The target is an archaeal UBC core domain-containing protein, possibly one domain of it: MPLPKEILKQRLEHELAICRRKLRHEIICSDETFSNFPVQITVNMKGVPAPVMRNGILTHRYNHKFLIEITEDYPYQKPIIRWQTDIFHPNIMIPEDGGYVCTKLLDDWDFSSNLLSFFKGIESLLCNPNPSNPYGTDSCTRAAEYFYKHPEYKPPMIVEKKPTIGIVKPAGKDEGKEVKKEEKTPEETTEKKESNPSEN

The starting binder is a nanobody: QVQLVESGGGLVQAEGSLRLSCLVSGDLISKGVMGWYRQAPGKQREFVARINIYDKTKYADSVRGRFTISKDNSKKTLYLQMGSLQPEDTAVYYCRLLMANEYWGQGTQVTVSS

Backbone model:
Amino acid sequence: MPLPKEILKQRLEHELAICRRKLRHEIICSDETFSNFPVQITVNMKGVPAPVMRNGILTHRYNHKFLIEITEDYPYQKPIIRWQTDIFHPNIMIPEDGGYVCTKLLDDWDFSSNLLSFFKGIESLLCNPNPSNPYGTDSCTRAAEYFYKHPEYKPPMIVEKKPTIGIVKPAGKDEGKEVKKEEKTPEETTEKKESNPSEN
Amino acid sequence: QVQLVESGGGLVQAEGSLRLSCLVSGDLISKGVMGWYRQAPGKQREFVARINIYDKTKYADSVRGRFTISKDNSKKTLYLQMGSLQPEDTAVYYCRLLMANEYWGQGTQVTVSS
């Protein structure tokens, strides 16, 4: 039983506003009036490391594009994701295979679920490939074999390093910003899993 | 509702040819990765061939060069052209559509006699 259209519109406007305020991602909605479903949302996600395979070498990209489709049955139907950029991940198909993302990330979806938690779940999935149950595509099975054999994998930590004004040559531009210079502070060197969920 | 219906199986002599078809409901054939799998008696289901949204194909080594996967989006049909058939190709052949979820047909029997 779908929500009344005005209620659905108000909910989507509210949730997108929260996402735009709290996330650094660019979020482009095909119909901000929410009058014509399905609505497509283009997300340009920034600053989240995810693995890519280039010439046999695992590297990372930090900017990603994906599409989200929302039907008039939202939130009773969770959004559908179609990945649009290069990826080497057991749980995310490459665009040529449809770009689908493992729905186990969304298994706890219910009426109280929202787009902010959905986007944060995608960020977490990007950083935490799960090789135990990949999609049955070439790229996903190869990625699962890789991460199964490399249990030590950790995504690069993005440490904000204030450059001391070294004149560094411009980085390559194929992945946008490059940066990167790993500079540890004591707590990052001893990072522990006492993570608290205050990052919401 | 997703439905996949295989047809075209049957009995064929060794070195013969057969074409399998899989009718796909709706416009779903253009929305995911389509594939053929097979299961011989007493064995686990194994990959045969797949074709992605942009018609890039992959084959199991045991069938490469003998089988051809293709699709016709206007007819909503996935095909497997099987040539140079051998008794070892005897199995039930299944059509699969992979999107966010995985969908399977009922299977069609292929029997290759020596």
């Amino acid at each position: 039983m779908p929500l009344p259209k005005e209620i659905l519109k108000q909910r989507l406007e509210h949730e997108l506003a929260i996402c735009r305020r709290k996330l650094r991602h660019e979020i482009i909605c095909s119909d901000e009036t929410f009058s014509n479903f399905p609505v497509q949302i283009t997300v340009n996600m920034k600053g989240v490391p995810a693995p890519v395979m280039r010439n046999g070498i695992l590297t990372h990209r930090y900017n990603h594009k994906f599409l989200i489709e929302i039907t008039e049955d939202y939130p009773y139907q969770k959004p559908i994701i179609r990945w649009q950029t290069d990826i080497f991940h057991p749980n995310i198909m490459i665009p040529e295979d449809g770009g689908y993302v493992c729905t186990k990330l969304l298994d706890d979806w219910d009426f109280s679920s929202n787009l902010l938690s959905f986007f944060k779940g995608i960020e977490s999935l990007l950083c935490n490939p799960n090789p135990s149950n990949p999609y049955g595509t070439d790229s996903c099975t190869r990625a699962a074999e890789y991460f199964y054999k490399h249990p030590e994998y950790k995504p690069p930590m993005i440490v904000e390093k204030k450059p001391t004004i070294g004149i560094v040559k411009p980085a390559g531009k194929d992945e946008g910003k490059e940066v990167k210079k790993e500079e540890k502070t004591p707590e990052e060197t001893t990072e522990k899993k006492e993570s608290n969920p205050s990052e919401n | 509702q997703v439905q996949l219906v295989e047809s075209g199986g049957g009995l064929v002599q060794a070195e013969g040819s057969l074409r399998l078809s899989c009718l796909v409901s709706g416009d779903l054939i253009s929305k995911g990765v389509m594939g053929w799998y097979r299961q011989a008696p007493g064995k686990q289901r194994e990959f045969v061939a797949r074709i992605n949204i942009y018609d890039k194909t992959k084959y199991a080594d045991s069938v490469r060069g003998r089988f051809t996967i293709s699709k016709d989006n206007s007819k909503k049909t996935l095909y497997l052209q099987m040539g140079s058939l051998q008794p070892e190709d005897t199995a039930v052949y299944y059509c699969r559509l992979l999107m966010a979820n995985e969908y399977w047909g009922q299977g069609t029997q292929v029997t290759v006699s020596s």

The site comprises the target's helical residues Glu96, Asp97, Lys104 and Asp138, strand residue Arg82, and loop residues Met93, Gly98, Tyr100, Tyr135, Gly136 and Thr137. Numbering runs sequentially along each chain rather than following an antibody scheme. Every substitution is made in the binder and judged against the template, the best design so far. All structures and binding changes come from a computer model, not from measurement.

Candidate 1. Is Lys31Leu, in CDR1, a good or bad idea for binding?

Result: A bad idea, as predicted binding drops sharply. Lys31 hydrogen-bonds through its backbone to the target's Tyr100. Leucine could in principle do the same, but the model cannot place this candidate reliably, so contacts offer no explanation. The template is unchanged.

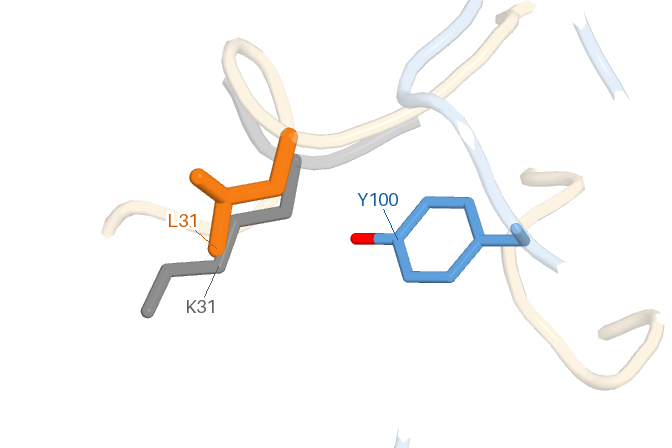
Lys31Leu beside the target's Tyr100, with the old side chain gray, the new one orange and target residues blue. In every panel, a dashed line is a polar contact in that particular model; the discussion ignores those that don't recur across predictions.

Candidate 2. Does Lys58Tyr, in CDR2, strengthen the hold on the target?

Result: Yes, predicted binding strengthens. Lysine's salt bridge to the target's Asp138 gives way to tyrosine packing against that residue. Binder Arg50 gains a hydrogen bond to the target's Gly136 backbone, while binder Asn52 loses one to the Glu96 backbone. Since Arg50 already pairs with Asp138, a ring may offer more than a second positive charge. This becomes the template.

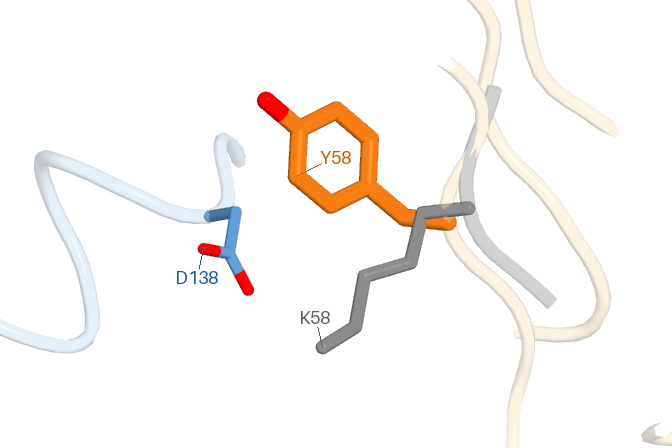
Lys58Tyr beside the target's Asp138.

Candidate 3. Does Ile53Leu, in CDR2, make the association less stable?

Result: No, the modelled association becomes more stable. Both residues make a backbone-to-backbone hydrogen bond with the target's Glu96 and rest against Asp97, but leucine also reaches Gly98. Branching one carbon farther from the backbone probably gives a closer fit. Leu53 joins the template.

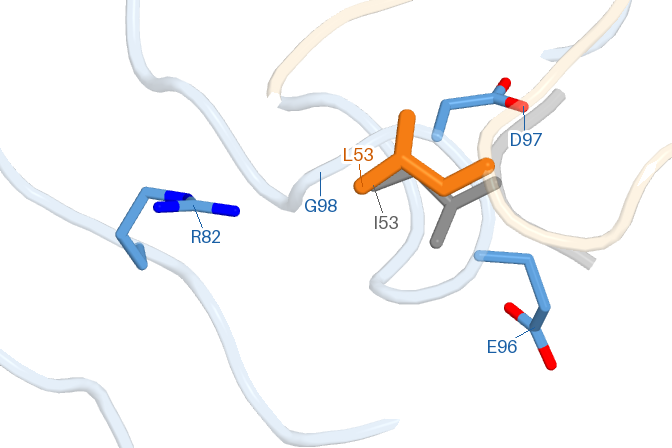
Ile53Leu with the target's Arg82, Glu96, Asp97 and Gly98.

Candidate 4. What is the expected effect of Gly32Pro, Tyr58His and Ala100Val, one in each CDR?

Result: They are expected to diminish binding greatly. In the template, Gly32 grazes the target's Tyr100, Tyr58 lies against Asp138, and Ala100 hydrogen-bonds through its backbone to Tyr135. No dependable complex emerges for the candidate. Proline restricts the backbone and valine adds bulk, but no single substitution can be blamed. All are dropped.

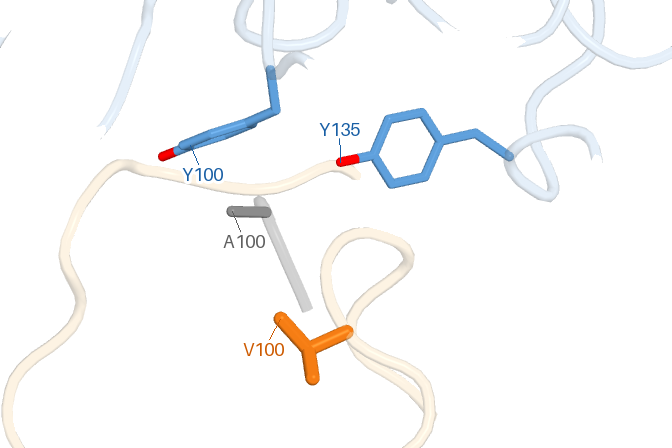
Ala100Val, laid onto the template's pose, with the target's Tyr100 and Tyr135.

Candidate 5. Would Tyr54Lys in CDR2, with Leu98Ile and Glu102Phe in CDR3, make binding worse or better?

Result: Better, by prediction. Lys54 packs against the target's Glu96 as tyrosine did, and its charge may suit that acidic neighbor. Ile98 keeps the target's Gly136 and exchanges Met93 and Tyr135 for Thr137. Neither residue at 102 has a lasting contact. Binder Val33 replaces Arg50 against Thr137, and binder Arg96 loses its hydrogen bond to Gly136. The gain belongs to the set, and all three enter the template.

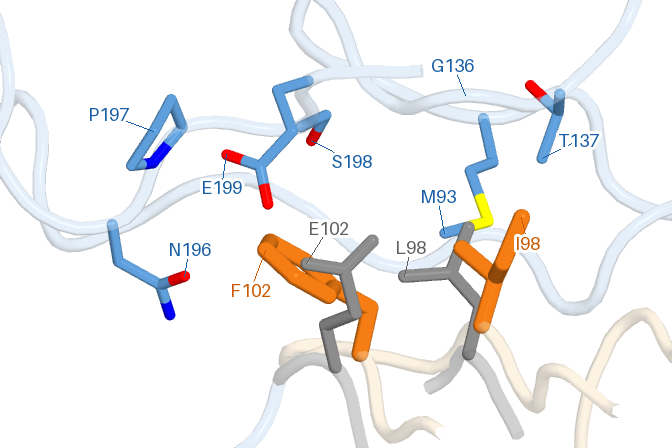
Leu98Ile and Glu102Phe, with target residues including Met93, Gly136 and Thr137.

Candidate 6. Would reverting CDR3 with Phe102Glu give a better binder?

Result: No, the model predicts an equivalent one. Unlike phenylalanine, glutamate touches the target's Tyr135 and hydrogen-bonds to the Gly136 backbone. However, the binder shifts and its Arg50 loses the salt bridge to Asp138, perhaps cancelling the benefit. The previous gain therefore probably comes from Lys54, Ile98 or both. Phe102 stays.

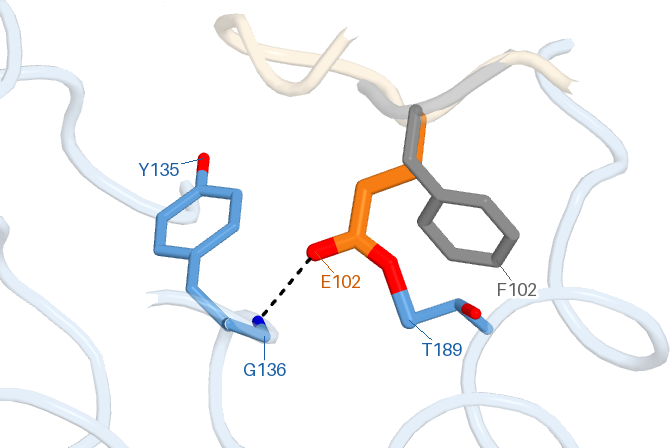
Phe102Glu, with the old binder laid onto the new pose, near the target's Tyr135 and Gly136.

Candidate 7. On the present template, is Lys31Leu a good or bad idea?

Result: A bad idea, with predicted binding falling. The backbone hydrogen bond to the target's Tyr100 survives, but the binder moves, bringing its framework Tyr37 against Glu199 in the target's tail. The contacts do not explain the loss, although a hydrophobic side chain may be poorly suited here. Lys31 stays.

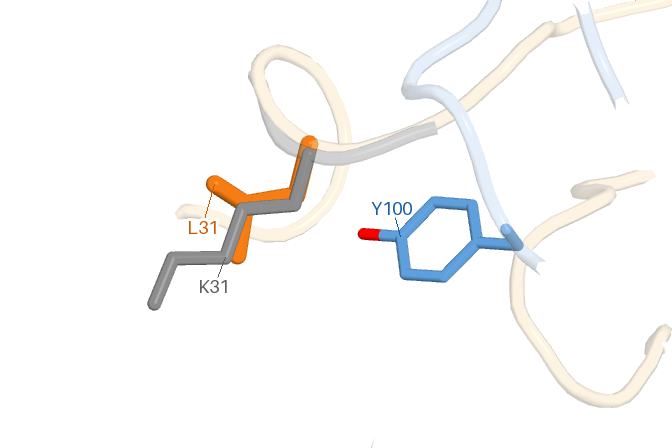
Lys31Leu next to the target's Tyr100.

Candidate 8. Does Leu53Tyr, in CDR2, strengthen the hold on the target?

Result: No, predicted binding gets much weaker. Tyrosine still covers the target's Asp97 and Gly98, but the backbone hydrogen bond with Glu96 disappears and the pose changes. The ring is probably too bulky to let the backbones meet. New packing by binder Arg50 on Thr137 and binder Ile98 on Met93 does not compensate. Leu53 stays.

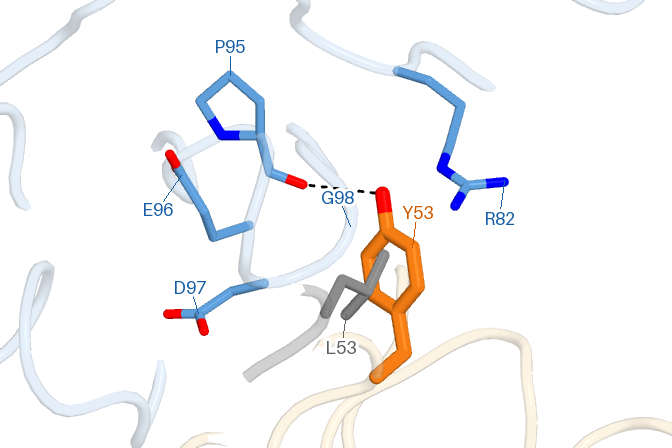
Leu53Tyr with target residues including Glu96, Asp97 and Gly98.

Candidate 9. Does Lys31Glu, in CDR1, make the association less stable?

Result: No, computed stability is about the same. Glutamate keeps the backbone hydrogen bond to the target's Tyr100 and adds a salt bridge to Arg82, while binder Asn52 gains packing on Glu96. The salt bridge may only repay the cost of taking its charges out of water. Either charge seems acceptable, and the template keeps lysine.

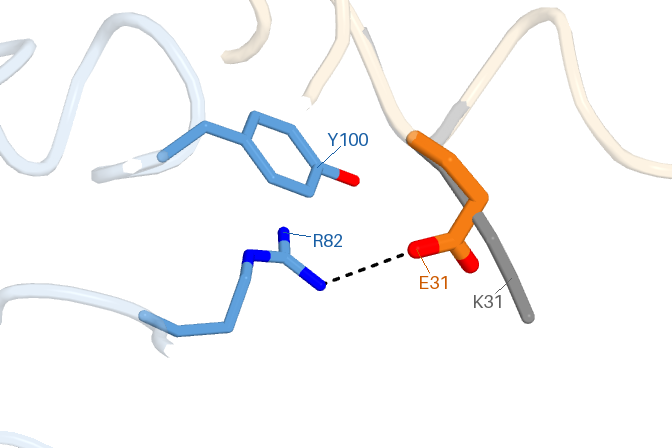
Lys31Glu, with the old binder laid onto the new pose, beside the target's Arg82 and Tyr100.

Candidate 10. What is the expected effect of Tyr58Phe, in CDR2?

Result: It is expected to have essentially no effect. Phenylalanine lies against the target's Asp138 as tyrosine does, suggesting that the ring matters and the hydroxyl is dispensable. The binder shifts and its Phe102 meets the target's terminal Asn200, with no net benefit. Tyr58 stays.

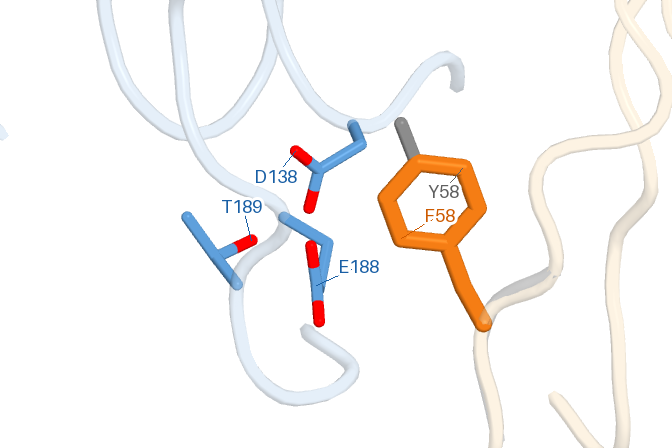
Tyr58Phe, with the old binder laid onto the new pose, near the target's Asp138, Glu188 and Thr189.

Candidate 11. Would Lys31Tyr in CDR1, with Asn101Glu and Phe102Leu in CDR3, make binding worse or better?

Result: Worse, according to the model. Tyr31 retains the backbone hydrogen bond to the target's Tyr100, Glu101 turns asparagine's hydrogen bond with Lys104 into a salt bridge, and Leu102 picks up Tyr135. The pose moves, and binder Arg50 touches Thr137. These seemingly helpful contacts leave the loss unexplained, though removing the charge at 31 echoes Lys31Leu. None is kept.

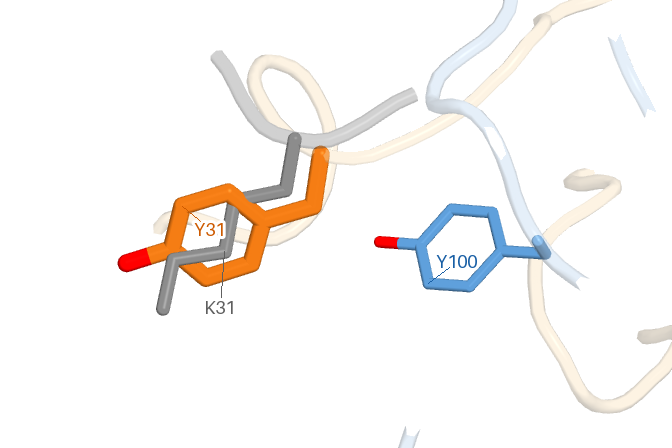
Lys31Tyr beside the target's Tyr100.

Candidate 12. Would Leu53Ile and Tyr58Lys in CDR2, with Ile98Leu in CDR3, give a better binder?

Result: No, a far worse one is predicted. All three restore starting residues. Ile53 no longer reaches the target's Gly98, Lys58 trades ring packing for a salt bridge with Asp138, and Leu98 moves from Gly136 and Thr137 to Met93 and Tyr135. In the altered pose, binder Val33 also leaves Thr137. This agrees with the earlier gains at 53 and 58 but does not isolate position 98. The template stands.

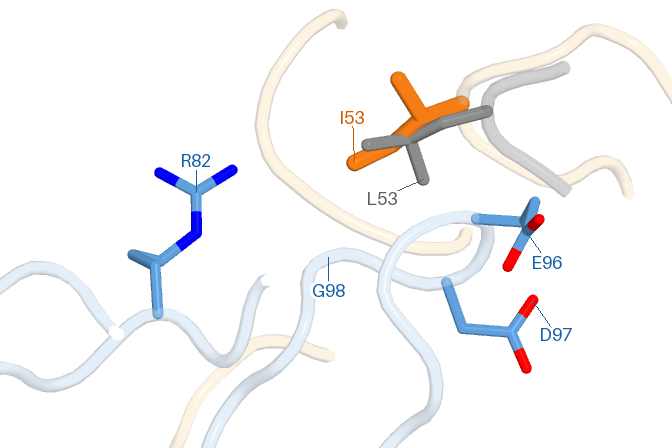
Leu53Ile with the target's Arg82, Glu96, Asp97 and Gly98.

Candidate 13. Is Arg96Phe, in CDR3, a good or bad idea?

Result: A bad idea, as computed binding drops steeply. Arg96 only brushes the target's Gly136, and phenylalanine makes no consistent contact. Yet the binder repositions and its Ile98 loses Thr137. Direct contacts explain little, so arginine may instead support the loop's shape or complement the acidic site. It stays.

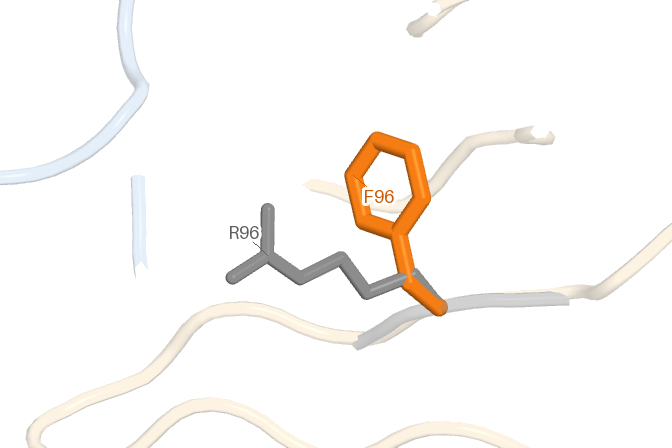
Arg96Phe, with the old binder laid onto the new pose and no target residue close enough to draw.

Candidate 14. Does Ile98Ser, in CDR3, strengthen the hold on the target?

Result: No, predicted binding weakens. Isoleucine packs against the target's Gly136 and Thr137, whereas small, polar serine only skims Met93 and Tyr100. The pose adjusts and binder Ala100 loses its packing on Tyr100, although binder Arg50 and Asn52 gain Thr137 and Glu96, respectively. Serine probably leaves this space underfilled. Ile98 stays.

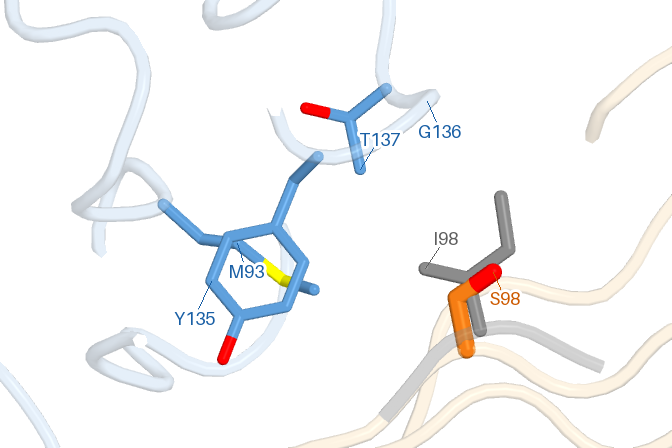
Ile98Ser with the target's Met93, Tyr135, Gly136 and Thr137.

Candidate 15. Does Arg50Trp, in CDR2, make the association less stable?

Result: Yes, the modelled association becomes far less stable. Arginine forms a salt bridge with the target's Asp138 and a hydrogen bond to the Gly136 backbone. Tryptophan makes neither, lying across Gly136, Thr137 and Asp138 in a displaced pose. Packing apparently cannot replace these polar interactions. Arg50 stays.

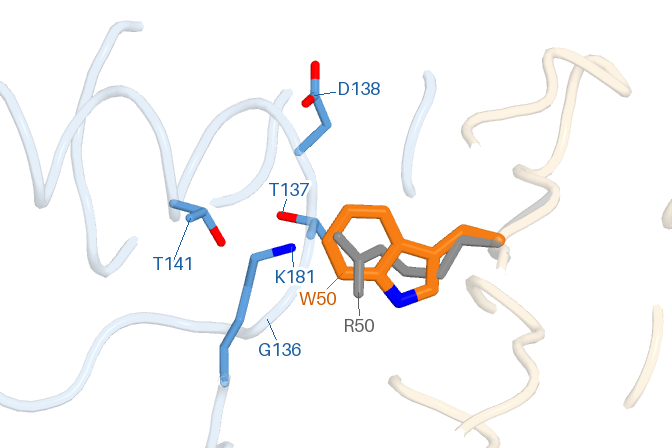
Arg50Trp, with the old binder laid onto the new pose, near target residues including Gly136, Thr137 and Asp138.

Candidate 16. What is the expected effect of Arg50Gly, Leu53Val and Tyr58Phe, all in CDR2?

Result: They are expected to diminish binding severely, and the model settles on no trustworthy arrangement. Glycine removes the side chain that bonds to the target's Gly136 and Asp138, and valine shortens the one reaching Gly98. Tyr58Phe alone is neutral, so suspicion falls on the other two, which this candidate cannot separate. The template stands.

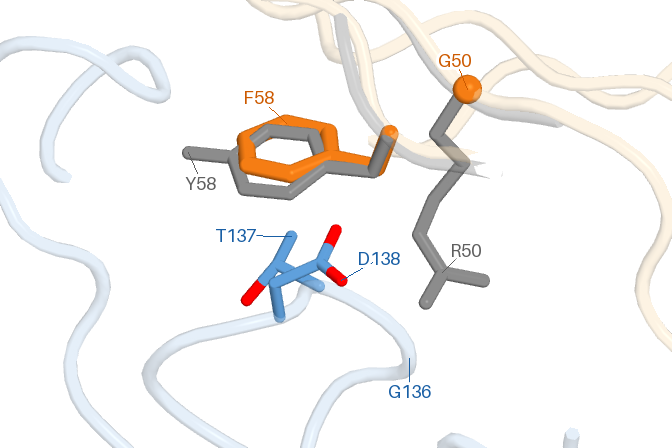
Tyr58Phe and Arg50Gly, laid onto the template's pose, with the target's Gly136, Thr137 and Asp138.

Candidate 17. Would Ile98Tyr, Met99Gln and Phe102Lys, all in CDR3, make binding worse or better?

Result: Much worse, by prediction. Tyr98 keeps the target's Gly136 and Thr137, Gln99 rests on Tyr100 as methionine does, and Lys102 gains Tyr135. But the binder shifts, and its Leu53 loses the target's Gly98. Extra bulk at 98 or polarity at 99 could contribute, though neither is tested alone. All three are dropped.

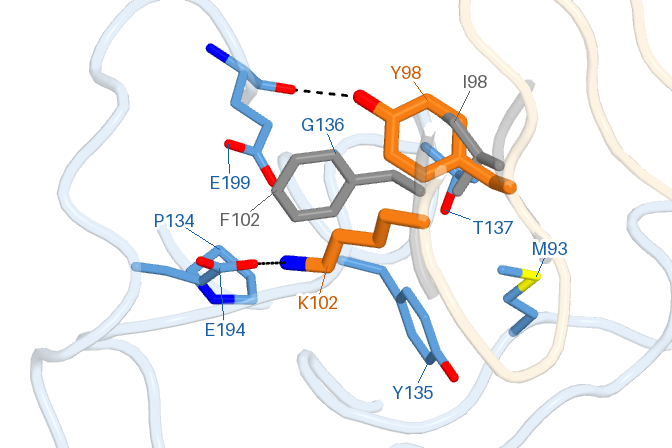
Ile98Tyr and Phe102Lys, with target residues including Tyr135, Gly136 and Thr137.

Candidate 18. Would Leu53Gln, in CDR2, give a better binder?

Result: No, the prediction is a worse one. Glutamine keeps the backbone hydrogen bond with the target's Glu96 and the packing on Asp97. In a changed pose, it replaces leucine's packing on Gly98 with a hydrogen bond to that backbone. Nonpolar contact seems to be worth more here, and Leu53 stays.

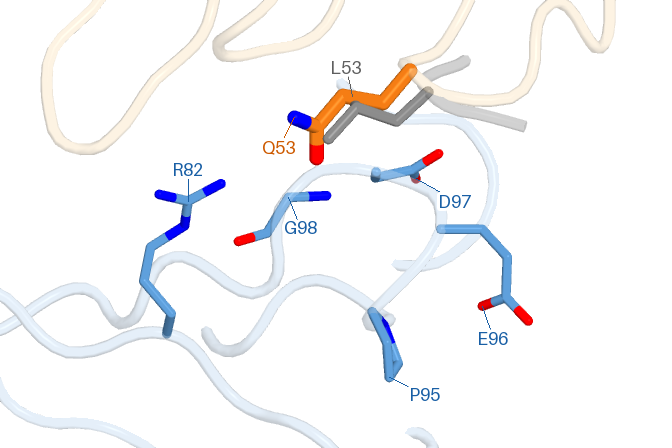
Leu53Gln with target residues including Glu96, Asp97 and Gly98.

The best design is candidate 5, carrying Ile53Leu, Tyr54Lys, Lys58Tyr, Leu98Ile and Glu102Phe. It is predicted to bind far better than the starting nanobody, and its interface is modelled with confidence.

Its sequence is: QVQLVESGGGLVQAEGSLRLSCLVSGDLISKGVMGWYRQAPGKQREFVARINLKDKTYYADSVRGRFTISKDNSKKTLYLQMGSLQPEDTAVYYCRLIMANFYWGQGTQVTVSS

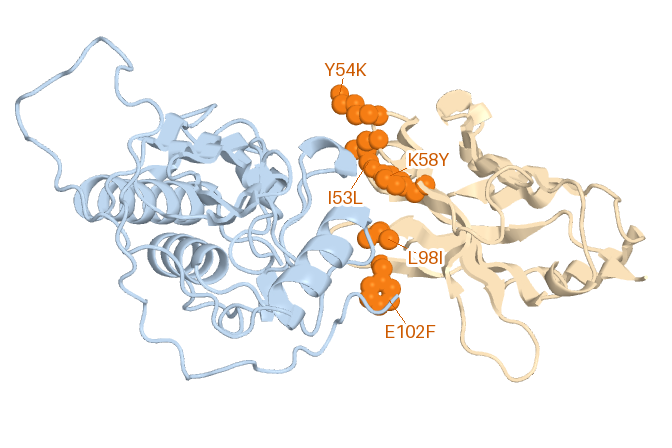
The whole final complex, with the target pale blue, the binder pale orange and side chains that differ from the start as orange spheres.

Around the target's Gly136 to Asp138, the predictions favor arginine at binder position 50 for polar bonding, tyrosine or phenylalanine at 58 for packing, and a branched hydrophobic residue such as isoleucine at 98. Along the target's Glu96 to Gly98, they favor leucine at 53, which reaches Gly98 while preserving the backbone hydrogen bond. Binder Val33, Asn52 and Lys54 complete that patch, while Met99 and Ala100 meet the target's Tyr100 and Asn101 bonds to Lys104, though none of these is tested alone.

The predictions also favor a charge of either sign at binder position 31 and keeping Arg96 despite its slight contact, while 102 accepts phenylalanine or glutamate. They argue against leucine at 31, tryptophan at 50, tyrosine or glutamine at 53, phenylalanine at 96 and serine at 98. An added salt bridge or hydrogen bond does not by itself promise better predicted binding, and it is a poor trade here when it displaces well-fitted packing.